# Designing a minibinder for a Nocardioides Clp R domain-containing protein

The target is a Clp R domain-containing protein from Nocardioides.

Target sequence: MRLSRLPPPVPESAMTPAARAVLGFAKAEAQRLNHHYLGTEHLLLGIMRDGASDVARILASHADLGSVRTKVSEIVGVGSDASAGELPLTPRVSKVLHLARREAEMYGEMRIAPAHLLLGILREGEGIATHVLLELHIDMGTVRAETSRSLGPPRVRPADKPPEG

Starting minibinder: MKRKSKFKHILFHILGFQEEEVELNLLLIDALKKDGVPLEGFKFLLEYVEEQEKEIKKNPPSPEEIEGIKKIKKRLKKVIKELEKEQ

Structure prediction before any mutation:
């Protein structure tokens, strides 16, 4: 089923402190590029900057942060004027956050962690972040499998639920 | 998107024309102007939206989609006009 409408925005309270830190790093990466929006490319960079997370290490095993930064700037360019303050999310990032929330629920978690953000990007599949990974010849199926393993088995049991209408 | 354009990456940010998506798209357009995207980039984006409008009219669209496209076109035309005055 295609999401024909976005649900209400995902609040930051639905995120772990680590996921909120990733959003802060993503904002910093957007501002470093003089961008006045937060896109999936910035979110990817933010995930890679989170030194405490397994998913930053997973991504680093496929490409170093500098290489990903360079590819991002080659594709999207650098803005002309300094960027500060709050940055609006692109529509695709908004979708990624909702997918990440569904990933968290699948793993029995109440809040979005950095691994769920990465799974959200990969599940969404069509933004600049995935284009960057493709340009760097990174196998997204491998990254998805590695990320899923870091979370352990899913905790939700769909057989006990009525089907959604 | 029949032509190659250095602005085609902008399309990767956009989802569609429903009410929730439209507001985010309007914020994106304003952000791109602040980034310094030139007149050519906004003309490229307007052409894309006009092409999507033609496809939607071939299939009975929701009233929200019709209104959403109009809002996006209006904002793009405003930015284009402002940038043309600066030339």
């Amino acid at each position: 089923m295609r999401l024909s409408r976005l649900p209400p925005p995902v609040p930051e309270s639905a995120m772990t402190p680590a996921a909120r830190a990733v959003l802060g790093f993503a904002k910093a990466e957007a501002q470093r590029l003089n961008h006045h929006y937060l896109g999936t490319e910035h979110l990817l960079l933010g995930i890679m900057r989170d030194g405490a997370s397994d998913v930053a290490r997973i991504l680093a095993s496929h490409a170093d942060l500098g290489s990903v930064r360079t590819k991002v700037s080659e594709i999207v360019g650098v803005g002309s004027d300094a960027s500060a303050g709050e940055l609006p999310l692109t529509p695709r990032v908004s979708k990624v956050l909702h997918l990440a929330r569904r990933e968290a629920e699948m793993y029995g978690e109440m809040r979005i962690a950095p691994a769920h953000l990465l799974l959200g990007i990969l599940r969404e599949g069509e933004g600049i972040a995935t284009h960057v990974l493709l340009e760097l010849h990174i196998d997204m199926g491998t990254v998805r499998a590695e990320t899923s393993r870091s979370l352990g088995p899913p905790r939700v049991r769909p057989a006990d639920k009525p089907p959604e209408g | 998107m029949k032509r190659k354009s250095k602005f085609k990456h902008i399309l990767f940010h956009i989802l569609g024309f429903q009410e929730e998506e439209v507001e985010l798209n309007l914020l994106l357009i304003d952000a791109l102007k602040k980034d310094g995207v030139p007149l050519e980039g906004f003309k490229f984006l307007l052409e894309y939206v006009e092409e999507q409008e033609k496809e939607i009219k071939k299939n009975p669209p929701s009233p929200e989609e019709i209104e959403g496209i109009k809002k996006i076109k209006k904002r793009l035309k405003k930015v284009i006009k402002e940038l043309e005055k600066e030339q």

All structures and binding effects here come from computer modelling, and none is measured.

## Helix 2 and its neighbours

Problem: What happens when the starting design, our first template, takes the swap L24Q in helix 2?

Solution: Computed binding goes down. The binder's L24 rests against target P91. Glutamine keeps that contact and adds a hydrogen bond to target S94, but the bond probably fails to repay the loss of a nonpolar partner for the proline ring.

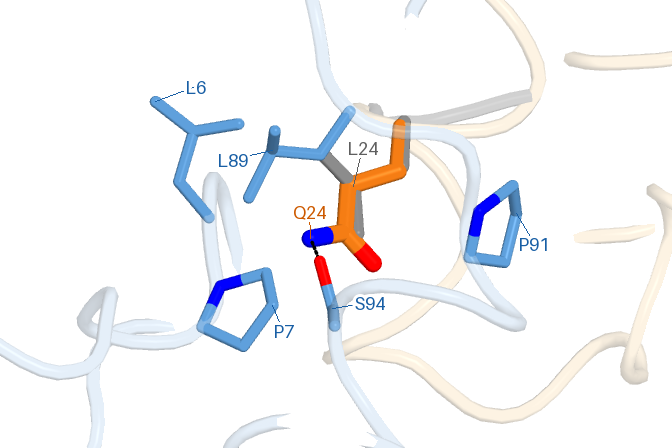
L24Q near target P91 and S94, with the old side chain gray, the new one orange and target residues blue. The close-ups each come from a single predicted structure, whose polar contacts are dashed; the description keeps to bonds found in a majority of the models.

Problem: How does E20D, which shortens an acidic side chain in helix 2, compare?

Solution: It scores far below the template, and the model cannot place the binder reliably. The binder's E20 only grazes target R5 and L6, so contacts explain little. Aspartate's weaker preference for helices may contribute.

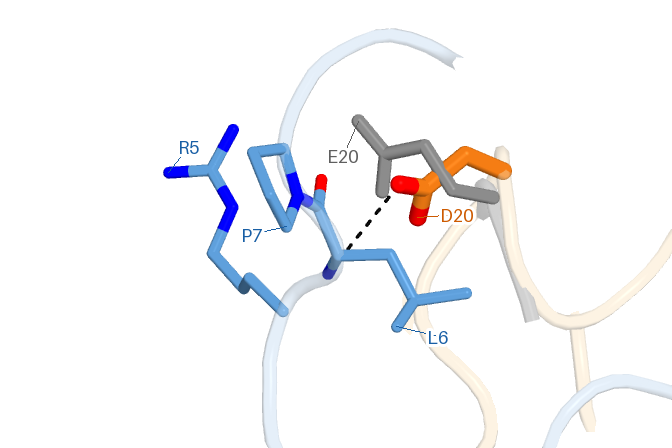
E20D beside target R5, L6 and P7.

Problem: Suppose a candidate combines H9L in helix 1 with L24I and A31S in helix 2. What follows?

Solution: Predicted binding is greatly reduced, with no dependable pose. In the template, H9 touches target V76, L24 meets target P91, and A31 lies against target H36 and Y37. Three contact sites change together, so this candidate cannot single out a cause.

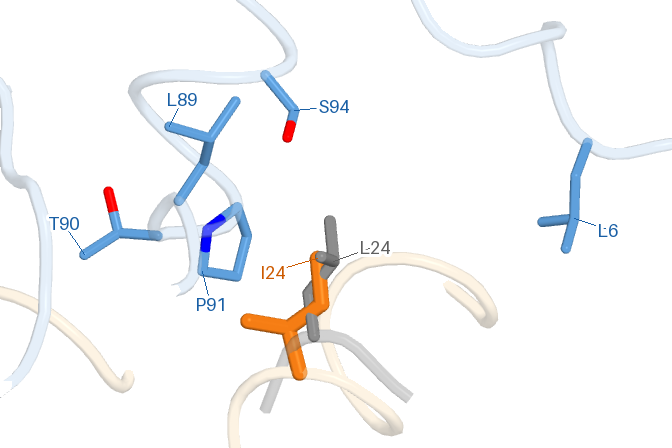
L24I near target T90, P91 and S94.

Problem: What does A31R do on its own?

Solution: The swap is predicted to be severely damaging. The binder's small alanine sits against the rings of target H36 and Y37, while the arginine version finds no convincing placement. There may be too little room for a long, charged side chain.

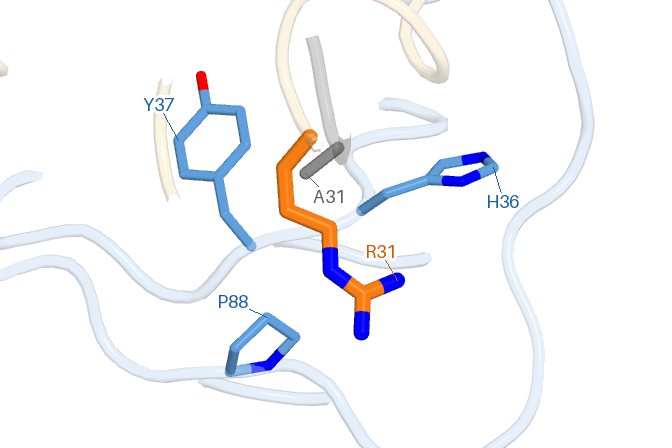
A31R beside target H36, Y37 and P88.

Problem: How do L24I, L32T and K34G fare together in helix 2?

Solution: Computed binding goes down steeply, and the pose becomes uncertain. The original residues contact target P91, Y37 (only faintly) and H36, respectively. Glycine removes a side chain, and all three replacements favor helices less, so both packing and helix stability could suffer.

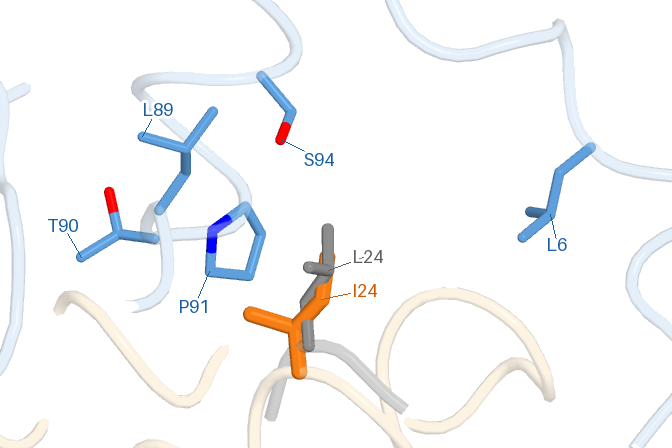
L24I among target L89, P91 and S94.

Problem: What about F12N in helix 1, joined by E20R and L32K?

Solution: The trio is predicted to impair binding severely, leaving no trustworthy complex. The binder's F12 covers target G127, I128 and H131, whereas E20 and L32 hardly reach the target. Replacing that ring with a small polar group is a plausible cause, though the two charge changes may also matter.

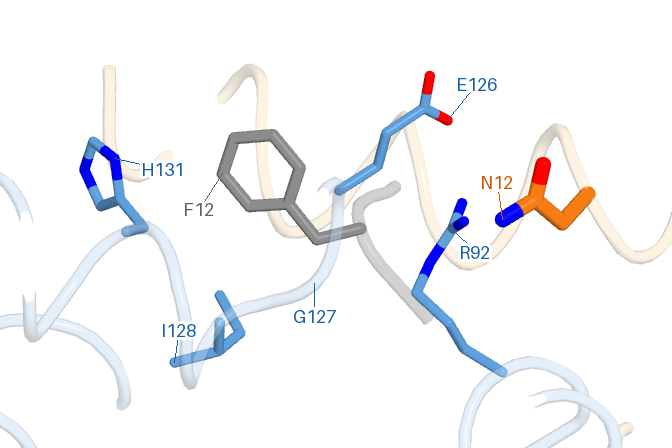
F12N near target R92, G127, I128 and H131, with the candidate laid onto the template's pose.

Problem: What is the effect of an aromatic ring in helix 2, through L28Y?

Solution: This candidate scores far below the template. Like leucine, the tyrosine touches target Y37, and it also reaches target T90. The binder's H13, however, rearranges: it gains contact with target G39 and hydrogen bonds to target E41 and T90, but loses its contact with Y37 and its backbone hydrogen bond to target R92. The ring seems to crowd H13 out of a better position.

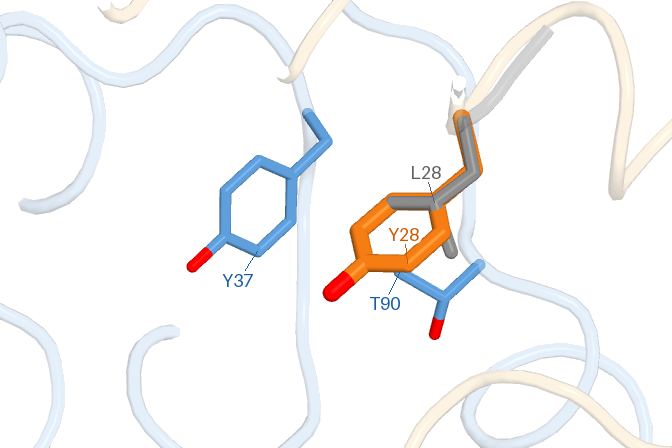
L28Y next to target Y37 and T90.

## Around the loop after helix 1

Problem: Where does L15I, a change of branching in the binder's loop, lead?

Solution: Predicted binding is improved. Isoleucine keeps leucine's contacts with target P91, R92 and K95 and gives up the one with target L6, while the binder's H9 now also touches target I75. Branching close to the backbone may steady the loop and help seat helix 1. This candidate becomes the template.

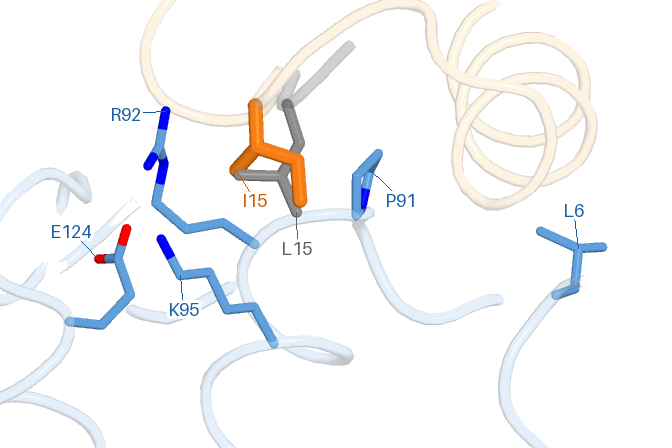
L15I near target L6, P91, R92 and K95.

Problem: What comes of reversing a charge in helix 2 with E21K?

Solution: Computed binding goes down sharply. Either side chain merely brushes target L6, yet the backbone hydrogen bond between binder H13 and target R92 disappears. Direct contacts do not explain this, although added positive charge may sit poorly near the target's basic residues.

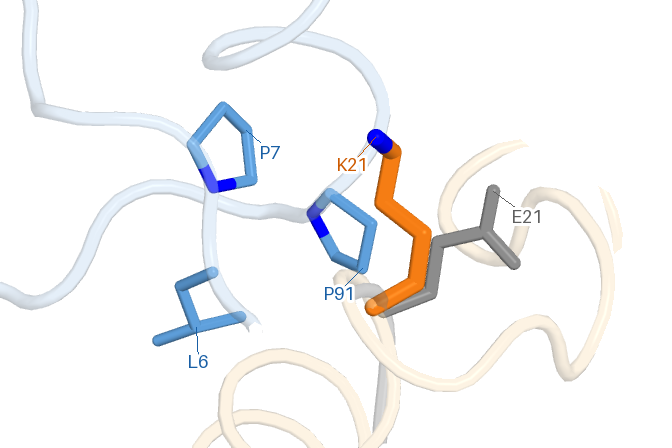
E21K near target L6, P7 and P91.

Problem: How does a candidate with I10L and F12L in helix 1, plus P60N in a later loop, perform?

Solution: It scores below the template. Binder positions 10 and 60 make no lasting target contact before or after. L12 keeps the backbone hydrogen bond to target R92 and the packing against target I128 and H131, but loses target G127. Binder L32 settles against target Y37, while H13 again loses its backbone bond to R92. That loss may matter, but it cannot be assigned to one swap.

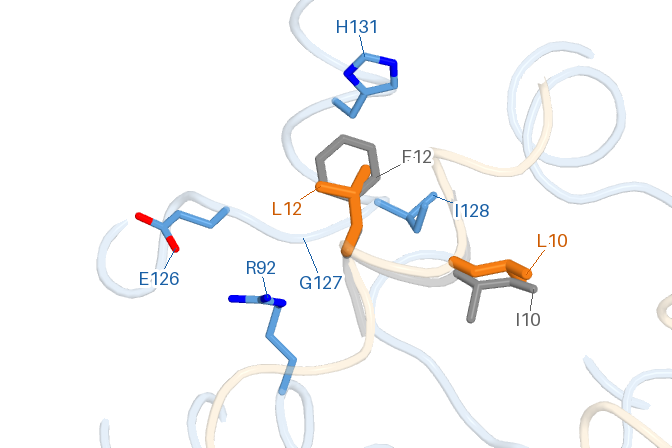
F12L and I10L, with target R92, G127, I128 and H131.

## The contact faces of helices 1 and 2

Problem: What if H9G removes a side chain from helix 1?

Solution: Predicted binding is drastically reduced, and no reliable pose emerges. The template's H9 lies against target I75 and V76 and hydrogen-bonds to the I75 backbone. Glycine offers no side chain for either role and may also loosen the helix.

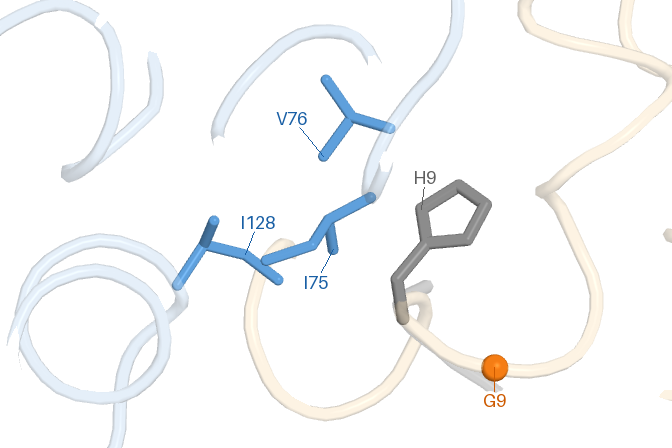
H9G near target I75, V76 and I128, with the candidate laid onto the template's pose.

Problem: What do E19Q, L28H and D35A do together in helix 2?

Solution: They are predicted to be highly damaging, and the binder's placement is unresolved. Its E19 scarcely meets target L6, and L28 leans on target Y37. D35 does much more, touching target H35 and Y37 and hydrogen-bonding to target H36 and S80. Alanine cannot supply the side-chain bonds, which makes D35A a likely but unproven contributor.

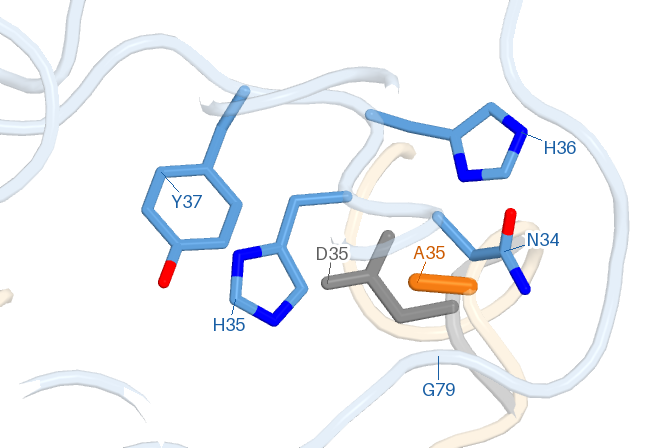
D35A near target H35, H36 and Y37, with the candidate laid onto the template's pose.

Problem: How does L24I fare as a single swap?

Solution: Computed binding goes down a long way. Leucine packs against target P91, but with isoleucine the model finds no credible pose. Since the polar glutamine costs less, shape probably matters as well as hydrophobicity: branching next to the backbone may suit neither this helix nor the fit against P91. This swap could also account for much of the loss in the two earlier combinations containing it.

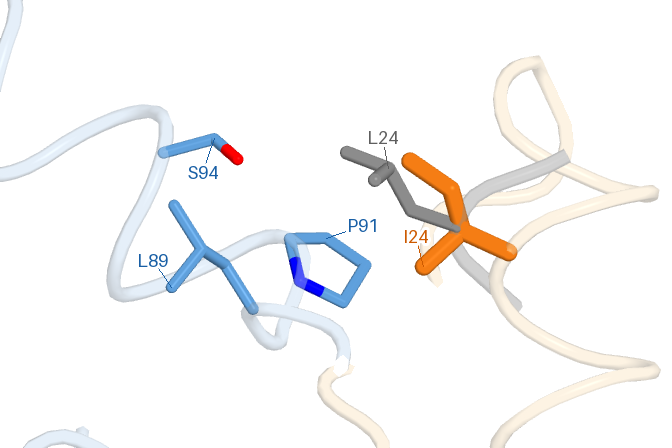
L24I beside target L89, P91 and S94.

Problem: Does L28F, a ring without tyrosine's hydroxyl, behave differently?

Solution: It too scores far below the template. Phenylalanine keeps the contact with target Y37 and adds target T90. The binder's H13 again gains a hydrogen bond to target E41 and loses its backbone bond to target R92, and binder F12 slips off target G127. The shared pattern points to ring bulk as the difficulty.

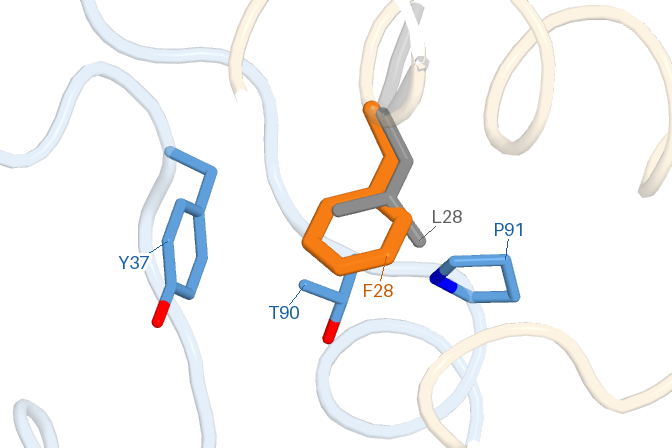
L28F beside target Y37, T90 and P91.

Problem: What happens when H9D puts an acid in helix 1?

Solution: The swap is predicted to impair binding heavily. Aspartate holds none of histidine's contacts with target I75 and V76, and the pose shifts. Binder L32 gains contact with target Y37, but F12 leaves target G127, I128 and H131. Together with the glycine result, this suggests that H9 helps hold helix 1 in place.

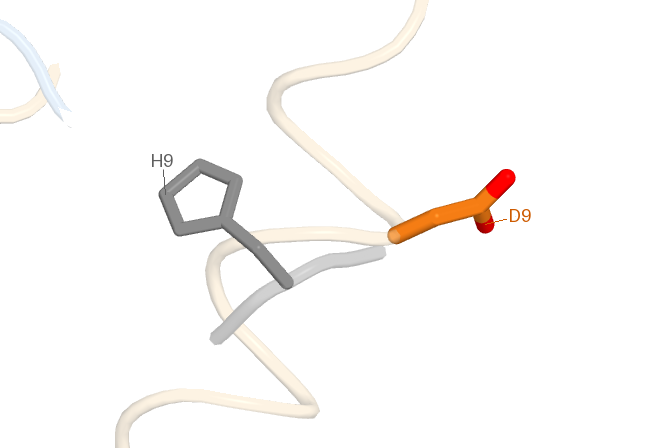
H9D, with the template laid onto the candidate's pose and no target residue close enough to draw.

Problem: How do F12L and P60N fare alongside E86K in helix 4?

Solution: The combination is predicted to be advantageous and becomes the template. Binder L12 again gives up target G127 while keeping target I128, H131 and the backbone bond to target R92. Positions 60 and 86 form no persistent target contacts in either version. Compared with the earlier F12L and P60N candidate, this one keeps I10, adds E86K and preserves the H13 backbone bond to R92. No swap is isolated, and the contacts do not explain the gain.

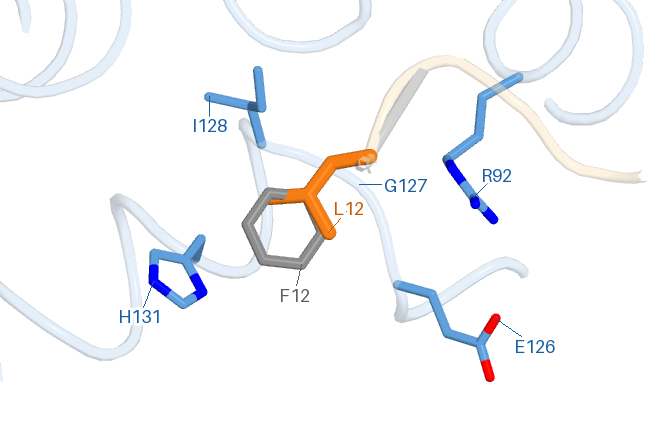
F12L near target R92, G127, I128 and H131.

## The interface as a whole

The best design carries F12L, L15I, P60N and E86K. Its predicted binding is far better than the starting design's, and its interface is modelled with confidence.

Final sequence: MKRKSKFKHILLHIIGFQEEEVELNLLLIDALKKDGVPLEGFKFLLEYVEEQEKEIKKNNPSPEEIEGIKKIKKRLKKVIKELEKKQ

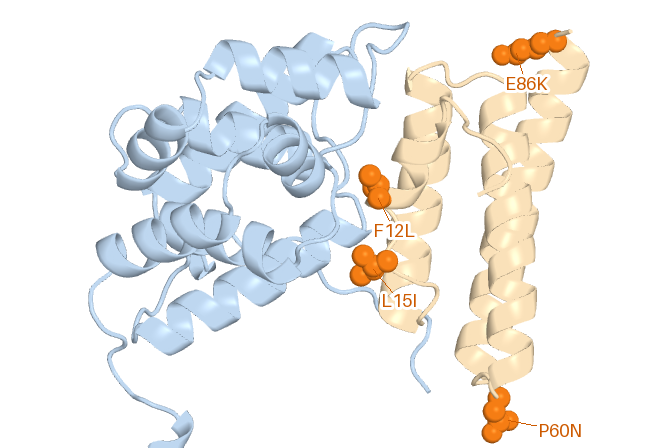
The final complex, with the target pale blue, the binder pale orange and side chains that differ from the start as orange spheres.

The predictions favor a binder whose backbone at positions 12 to 14 hydrogen-bonds to target R92. Every candidate seen to lose the H13 bond scores below its template, even when it gains other contacts. Around that anchor, they favor histidine at binder position 9 against target I75 and V76, a hydrophobic residue at 12 against target I128 and H131, and isoleucine at 15 against target P91, R92 and K95.

Along helix 2, they favor leucine at 24 on target P91, leucine at 28 on target Y37, and a small alanine at 31 beside target H36 and Y37. The binder's D35 supplies hydrogen bonds to the target's H36 loop, although it is never swapped alone.

The predictions argue against glycine or aspartate at binder position 9, isoleucine or glutamine at 24, bulky rings at 28 and arginine at 31. They also favor keeping the binder's glutamates at 20 and 21, despite how little these touch the target.